# Mutations in a minibinder against a DjlA N-terminal domain protein

The binder covered a largely helical surface of the co-chaperone DjlA N-terminal domain-containing protein from Candidatus Sumerlaeota, where leucines and alanines lie among charged and polar residues.

Target sequence: MDNTTRKLVKLLQFTPDQIYHLFCLALCLTWADGAVSQKEGETLTRLGFGLGLSPEDIQALTENAESAIRETSLADVIAFSLASLKKSLTPEQMSGAKEILRFVAKSDREVPPNEKALLELIEELWKD

Starting 64-residue minibinder: SRRELIEELIEELEENEDATPEEISEAASYILALIIEEYGPKGEEFVEAVEALANVVRRLRARN

This is the structural model for those sequences.
Amino acid sequence: MDNTTRKLVKLLQFTPDQIYHLFCLALCLTWADGAVSQKEGETLTRLGFGLGLSPEDIQALTENAESAIRETSLADVIAFSLASLKKSLTPEQMSGAKEILRFVAKSDREVPPNEKALLELIEELWKD
Amino acid sequence: SRRELIEELIEELEENEDATPEEISEAASYILALIIEEYGPKGEEFVEAVEALANVVRRLRARN
């Protein structure tokens, strides 16, 4: 995540619930590329630190998101988090959230096609 | 088939000229869930279906 995006994210002051749903979406984007790898885990950790979270908070968020996926489904977690964020984000926060998810999708040298497709759908749903 | 249902639902969404942003999001989330159930969260068929859905959402929002 570049310095400009990191500074913007900190200024947007996402609430704890917004942070949780952003982390769920980020996990689902990396999960949609297959099982969570060491590289994908490192990306989620960098996202958490960029949001100002402690390592303990990042671990708790990851565990809660994984549990939600197991208890329901990947699709249900995506749908719930998209709806919750669309309802609660300000226009400025929404723009920042898109930049966050764009950086998560580009964390590897190449963006997997399924992550790209999901990101495109999210960006279209959040316009306005 | 399930694939045909997904395609029909995407077309039905595109034809809903009066859909609000909330209605578009709810329908798209439901269709995404069906896509993941049918194809899993990756692969060529998943990508094609999600891209088709994204294109419909884009066109609907451009109309409104």

The binder's second helix lay against target A75, A79, L118, L121 and L125, and the following loop reached target L74 and N114. Its third helix ran along the target from P113 to D128. All structures and effects on binding were computed, and none was measured. Each mutant was made from, and compared with, the current lead, meaning the best design up to that point.

## L32->W

Binder L32, in the second helix, rested against target L118 and L121. Replacing it with tryptophan greatly reduced predicted binding. The mutant could not be placed reliably on the target, possibly because the indole ring was too large for the space beside these leucines.

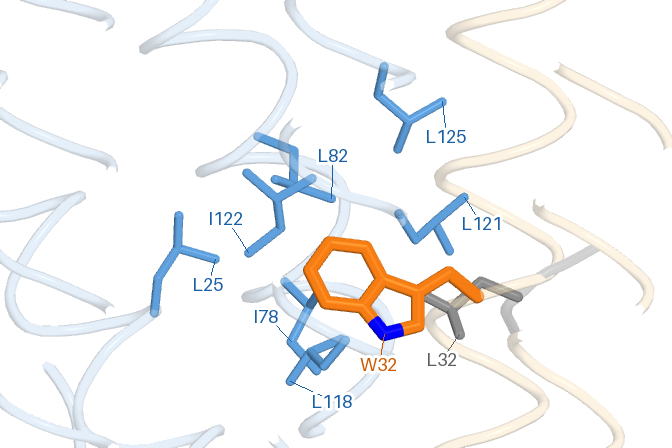
L32->W, with the old side chain in gray, the new one in orange, and target residues including I78, L82, L118 and L121 in blue. The close-ups each come from a single predicted structure, whose polar contacts are dashed; the discussion ignores those that don't recur across predictions.

## L32->Y

Tyrosine was next substituted for the leucine facing target L118 and L121. This mutant ranked far worse, and its binding geometry was uncertain. A rigid ring tipped with a hydroxyl group probably suited the nonpolar site in neither shape nor polarity.

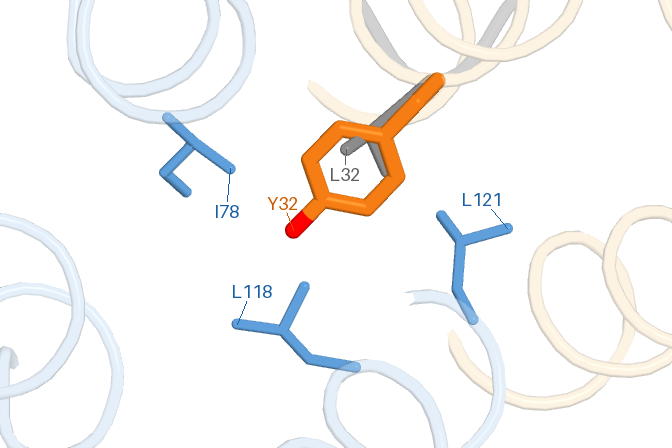
L32->Y beside target I78, L118 and L121.

## I36->V

Binder I36, a second-helix residue touching target A75, was shortened to valine. Predicted binding was essentially unchanged, and the mutation was not kept. Valine contacted target L74 and A75, suggesting that a smaller branched side chain could serve the same role.

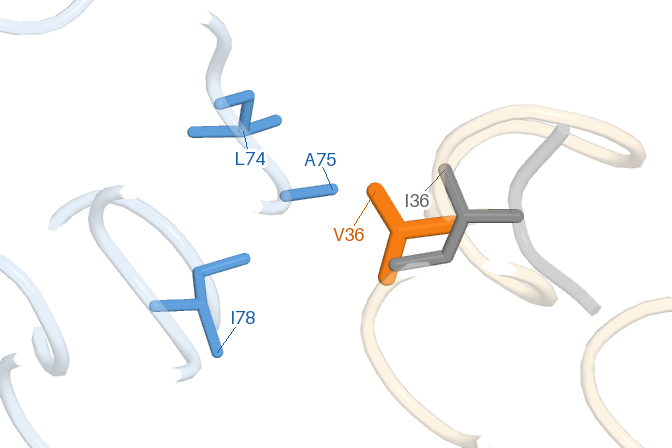
I36->V beside target L74, A75 and I78.

## L32->N

Asparagine took the place of binder L32 against target L118 and L121. Computed binding went down, and no dependable model of the complex emerged. Asparagine is near leucine in size, but its amide would probably give up water here without finding hydrogen-bond partners.

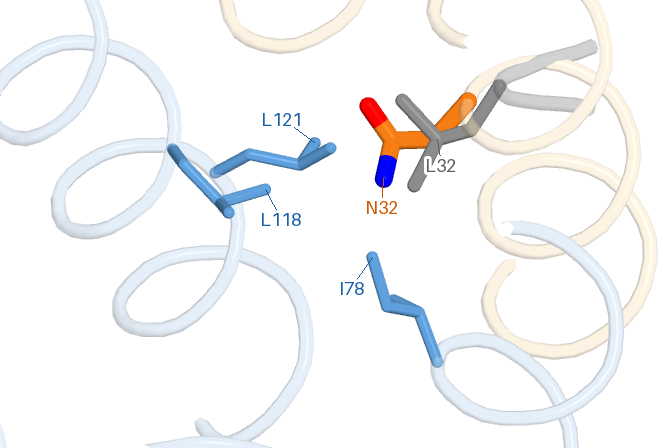
L32->N with target I78, L118 and L121.

## L32->M

The same leucine, in contact with target L118 and L121, was changed to methionine. Predicted affinity was lower, and the mutant's position on the target was unresolved. Because methionine is also hydrophobic, the result suggested that leucine's compact, branched shape mattered.

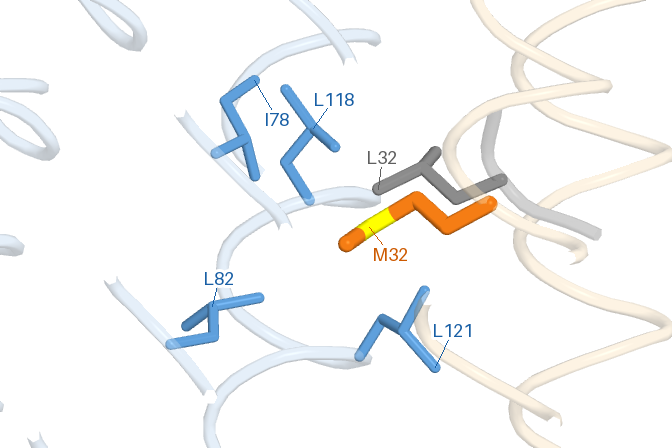
L32->M among target I78, L82, L118 and L121.

## L32->F

Phenylalanine was introduced where binder L32 met target L118 and L121. The mutant ranked worse and had no reliable bound arrangement. The penalty was smaller than with tyrosine or tryptophan, consistent with an awkward ring made more costly by a hydroxyl or extra bulk.

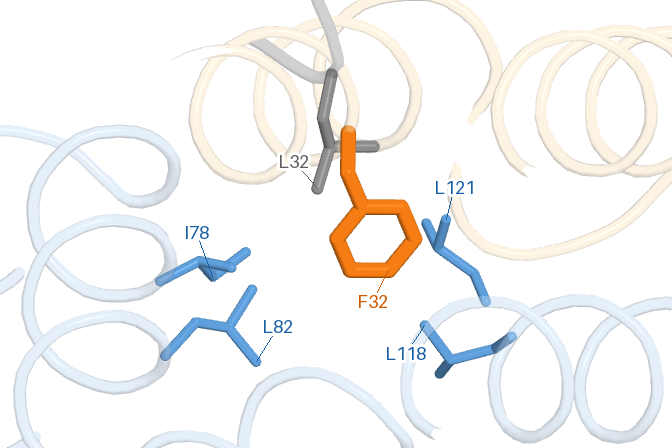
L32->F among target I78, L82, L118 and L121.

## V50->F

Binder V50, which lay against target A117 and L121 from the third helix, was mutated to phenylalanine. Computed binding went down sharply, and new contacts could not be assigned with confidence. Alanine lets helices approach closely, so there may have been no room for a ring opposite target A117.

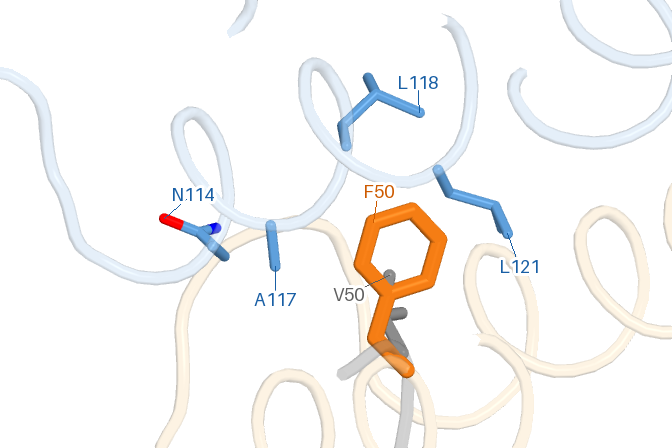
V50->F near target N114, A117, L118 and L121.

## L53->K

Binder L53, another third-helix neighbor of target L121, became lysine. Predicted affinity was much lower, with no trustworthy placement of the binder. The likely cause was the exchange of a hydrophobic contact for a charge that would be costly to bury.

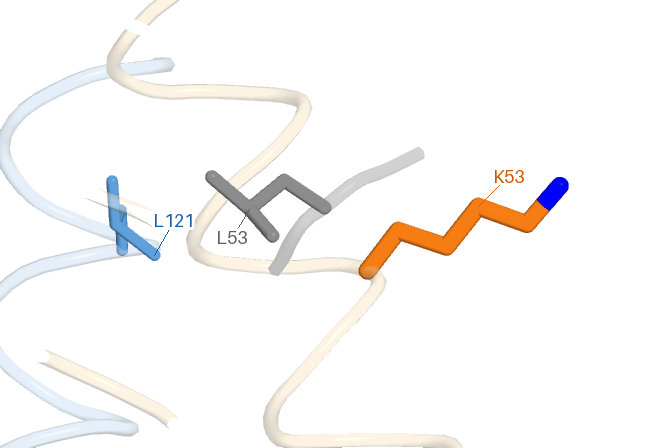
L53->K, overlaid on the earlier design's pose, beside target L121.

## R61->L

Late in the third helix, binder R61 formed a salt bridge with target D128, touched target K127 and hydrogen-bonded to its backbone, while lying near the like charge of target K86. Mutation to leucine reduced predicted binding. The modelled complex was uncertain, but losing the polar interactions plausibly outweighed any relief of repulsion. The starting design remained the current lead.

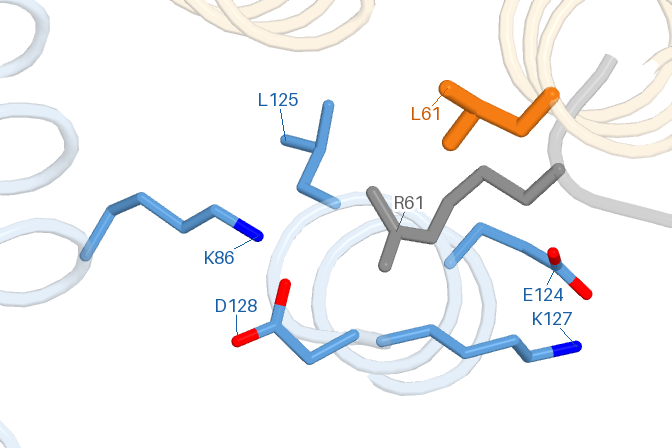
R61->L with target K86, E124, L125, K127 and D128.

## P41->M

Binder P41, in the loop between the second and third helices, touched target L74. With methionine in its place, predicted binding improved, and this mutant became the current lead. M41 kept the contact with target L74, reached target I78 and made a hydrogen bond from its backbone to target N114. The longer side chain probably covered more hydrophobic surface, while removing the proline ring may have freed the backbone to form that bond.

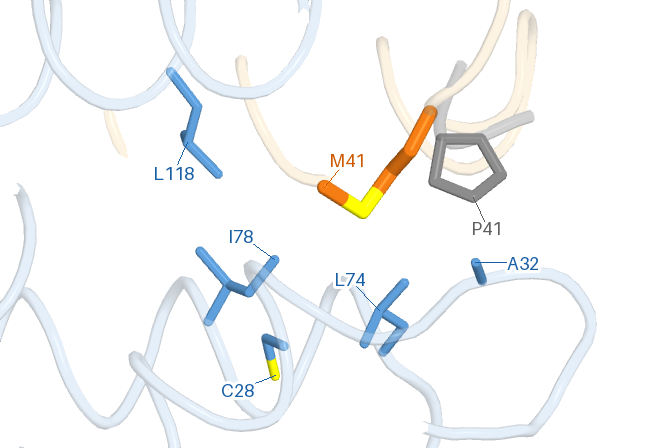
P41->M near target C28, A32, L74, I78 and L118.

## R3->P

Binder R3, in the first helix, had no persistent contact with the target and was replaced by proline. The mutant ranked about the same and was not carried forward. Proline also stayed clear of the interface, and was perhaps tolerated because it disturbs the start of a helix less than the middle.

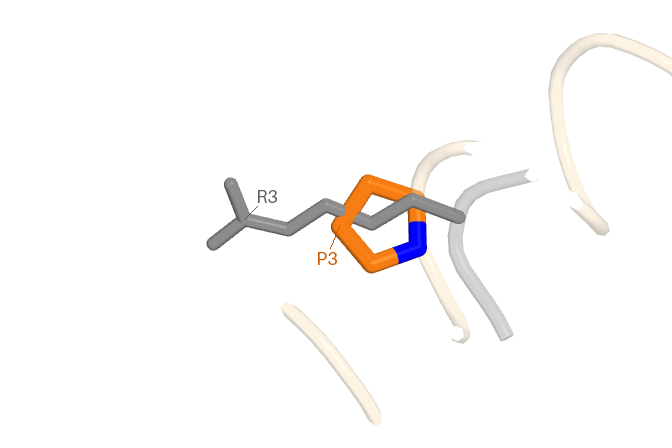
R3->P, with no target residue near enough to be drawn.

## I24->A

Binder I24, which only grazed target L125 from the second helix, was trimmed to alanine. Computed binding held about level, so the current lead was retained. Alanine made no lasting target contact, and binder A28 lost its contact with target L125. Neither interaction appeared to contribute much.

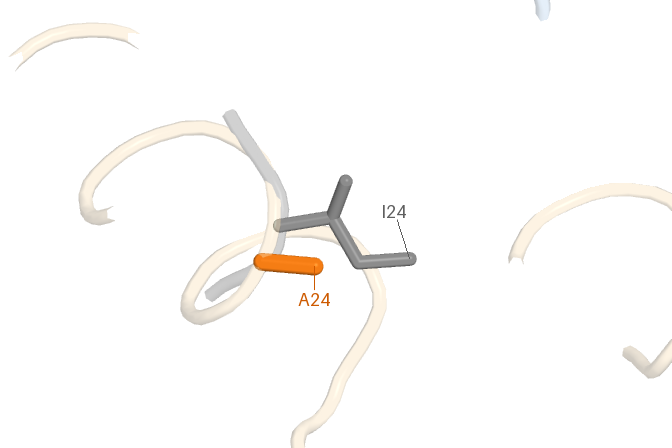
I24->A, with no target residue within drawing distance.

## S29->I

Binder S29, in the second helix, sat against target A79 and was mutated to isoleucine. The mutant ranked far better and became the current lead, now carrying I29 and M41. Isoleucine contacted target A79, L82 and A83, and probably covered a nonpolar patch that the small, polar serine had left underused.

Elsewhere, binder I36 gained a contact with target I78, binder E37 met target A75, and binder E51 was no longer close to the like-charged target E120. The contact of binder A28 with target L125 and the hydrogen bond from binder R61 to the target K127 backbone were lost.

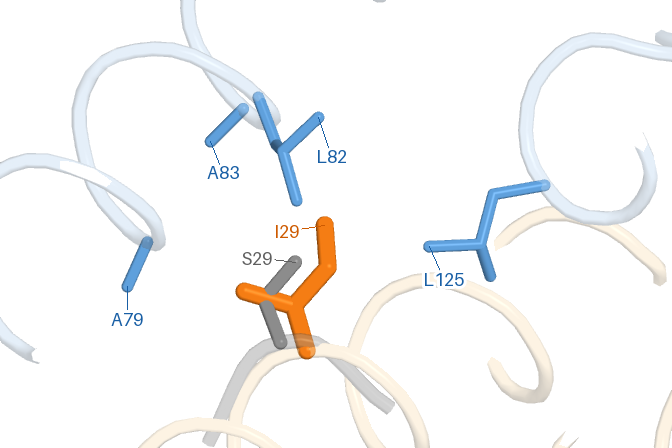
S29->I with target A79, L82, A83 and L125.

## L32->N, M41->L and R58->H

This mutant combined L32->N, M41->L and R58->H. Binder L32 had touched target L118 and L121, binder M41 had engaged target L74, I78 and N114, and binder R58 in the third helix had formed a salt bridge with target E124. Predicted binding was reduced, and none of the mutations was kept.

N32 touched target L121 but not L118, whereas L41 reproduced methionine's contacts. H58 still lay against target E124 but traded the salt bridge for hydrogen bonds to target E124 and K127, and binder E51 again approached target E120. The earlier result for L32->N made it a plausible contributor, although the effects could not be separated here.

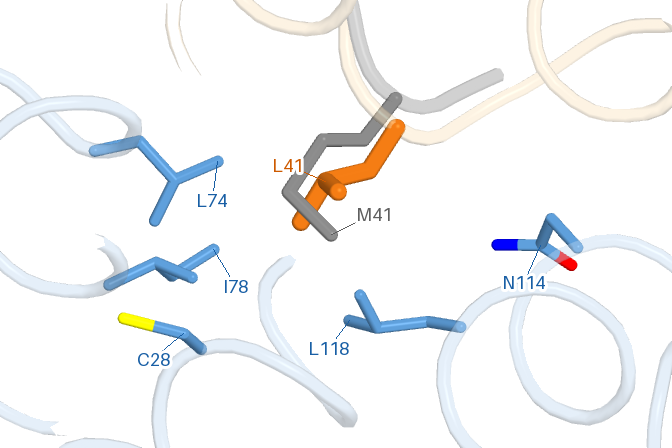
M41->L near target C28, L74, I78, N114 and L118.

## A54->Q

Binder A54, in the third helix against target L121, was lengthened to glutamine. Predicted affinity was about the same, and alanine was retained. Glutamine touched target E120 as well as L121, but the salt bridge between binder R58 and target E124 disappeared. The gain and the loss may have cancelled.

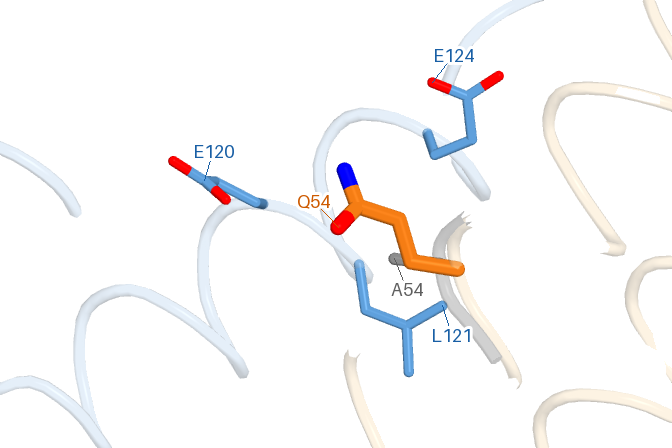
A54->Q beside target E120, L121 and E124.

## I36->M

Methionine replaced binder I36, which in the current lead contacted target A75 and I78. Computed binding went down, and the mutant was set aside. M36 added target L74 to those contacts, but binder M41 lost target I78, binder E37 lost target A75, and binder E51 moved near target E120. Since valine had been tolerated, the site seemed to prefer a short, branched side chain to a long one that could displace its neighbors.

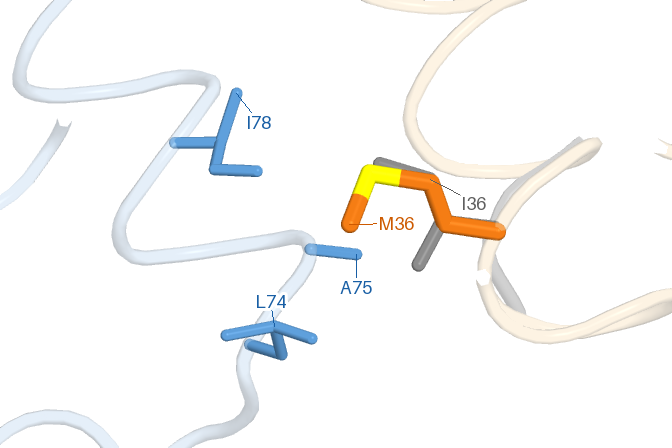
I36->M beside target L74, A75 and I78.

## E37->Y

Binder E37, a second-helix residue touching target A75 near the like charge of target D76, was changed to tyrosine. The mutant ranked far worse, leaving the current lead in place, and gave no dependable bound structure. The contacts did not explain so large a loss, given that a potential repulsion had been removed.

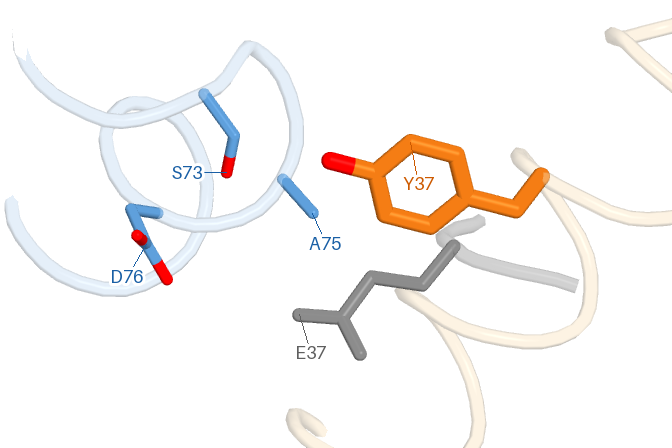
E37->Y near target S73, A75 and D76.

## E22->D, L32->F and R61->K

E22->D, L32->F and R61->K were made together. Binder E22, in the second helix, had no stable target contact, and binder L32 lay against target L118 and L121. Binder R61, near target K86, touched target L125, hydrogen-bonded to the backbone of target E124 and L125, and paired with target D128. Predicted binding was about unchanged, and the combination was not adopted.

D22 formed a salt bridge with target K86, though close to the like-charged target D128. F32 contacted target I78, L82, L118 and L121. K61 lost arginine's salt bridge but added a hydrogen bond to the target K127 backbone. Binder S25 and I29 also engaged target L125, and binder E51 neared target E120. L32->F alone had ranked worse in the starting design, so either the accompanying mutations or those already in the lead may have accommodated or offset the ring.

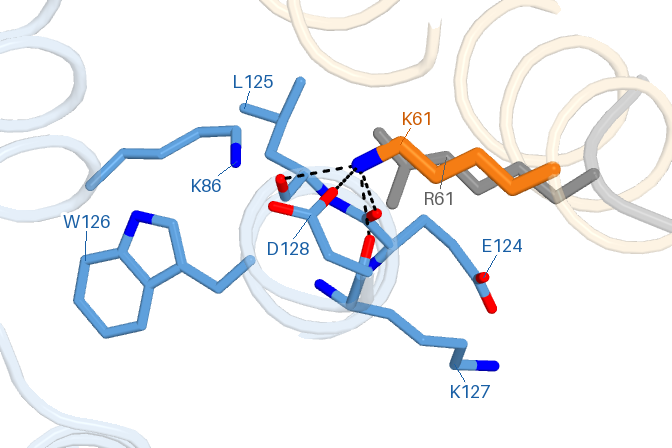
R61->K with target residues including K86, E124, L125, K127 and D128.

## A33->K, K42->S and N64->Q

This mutant carried A33->K, K42->S and N64->Q. Binder A33, in the second helix, had only brushed target A75 and A79. The binder's loop residue K42 had marginal contact with target W31, A32 and D33, and its terminal N64 had no consistent partner. Predicted affinity was higher, and the mutant became the current lead.

K33 lay across target A75 and A79 and formed a salt bridge with target D76, while binder E37 lost its contact with target A75. S42 lightly touched target N114, and Q64 remained off the interface. Lysine's nonpolar stem and charged tip offered a plausible match to alanines beside an aspartate, but no mutant isolated its contribution.

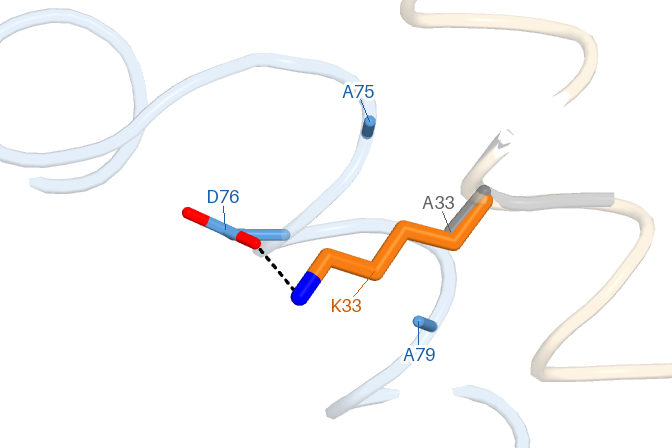
A33->K with target A75, D76 and A79.

## The resulting design and the target's preferences

The best design carried S29->I, A33->K, P41->M, K42->S and N64->Q. It ranked far better than the starting design, and its interface was predicted with confidence.

Final sequence: SRRELIEELIEELEENEDATPEEISEAAIYILKLIIEEYGMSGEEFVEAVEALANVVRRLRARQ

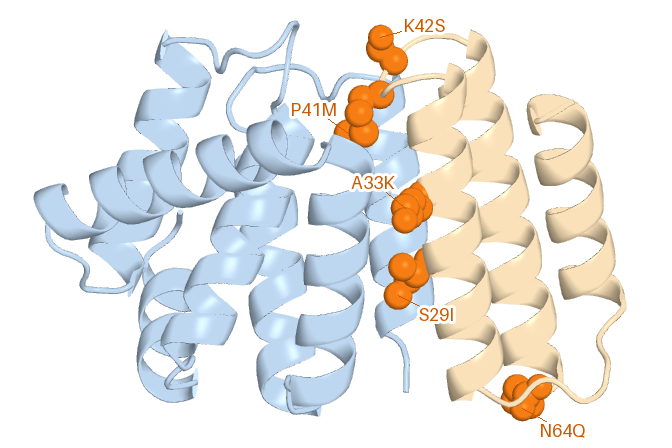
The whole final complex, with the target in pale blue, the binder in pale orange and side chains that differ from the start as orange spheres.

The predictions favored a hydrophobic center built from side chains of fitting size. The gains traceable to single mutations came from isoleucine at binder position 29, over target A79, L82 and A83, and methionine at position 41, beside target I78 with a backbone hydrogen bond to target N114. Leucine was preferred at binder position 32, facing target L118 and L121, and a short, branched residue at position 36. Binder V50 and L53 were best left against target L121. Binder F46, V47 and V57 also lined the interface but were not varied.

At the rim, the favored design paired positive side chains with target acids, placing binder K33 with target D76 and binder R58 with target E124, although neither position was tested alone. Arginine ranked better than leucine at binder position 61. The predictions argued against aromatic residues at binder position 32, especially tryptophan and tyrosine, with phenylalanine tolerated only in one combination. They also disfavored methionine at 32 or 36, tyrosine at 37, phenylalanine at 50, and polar or charged groups at 32 and 53, where the binder met the target's leucines.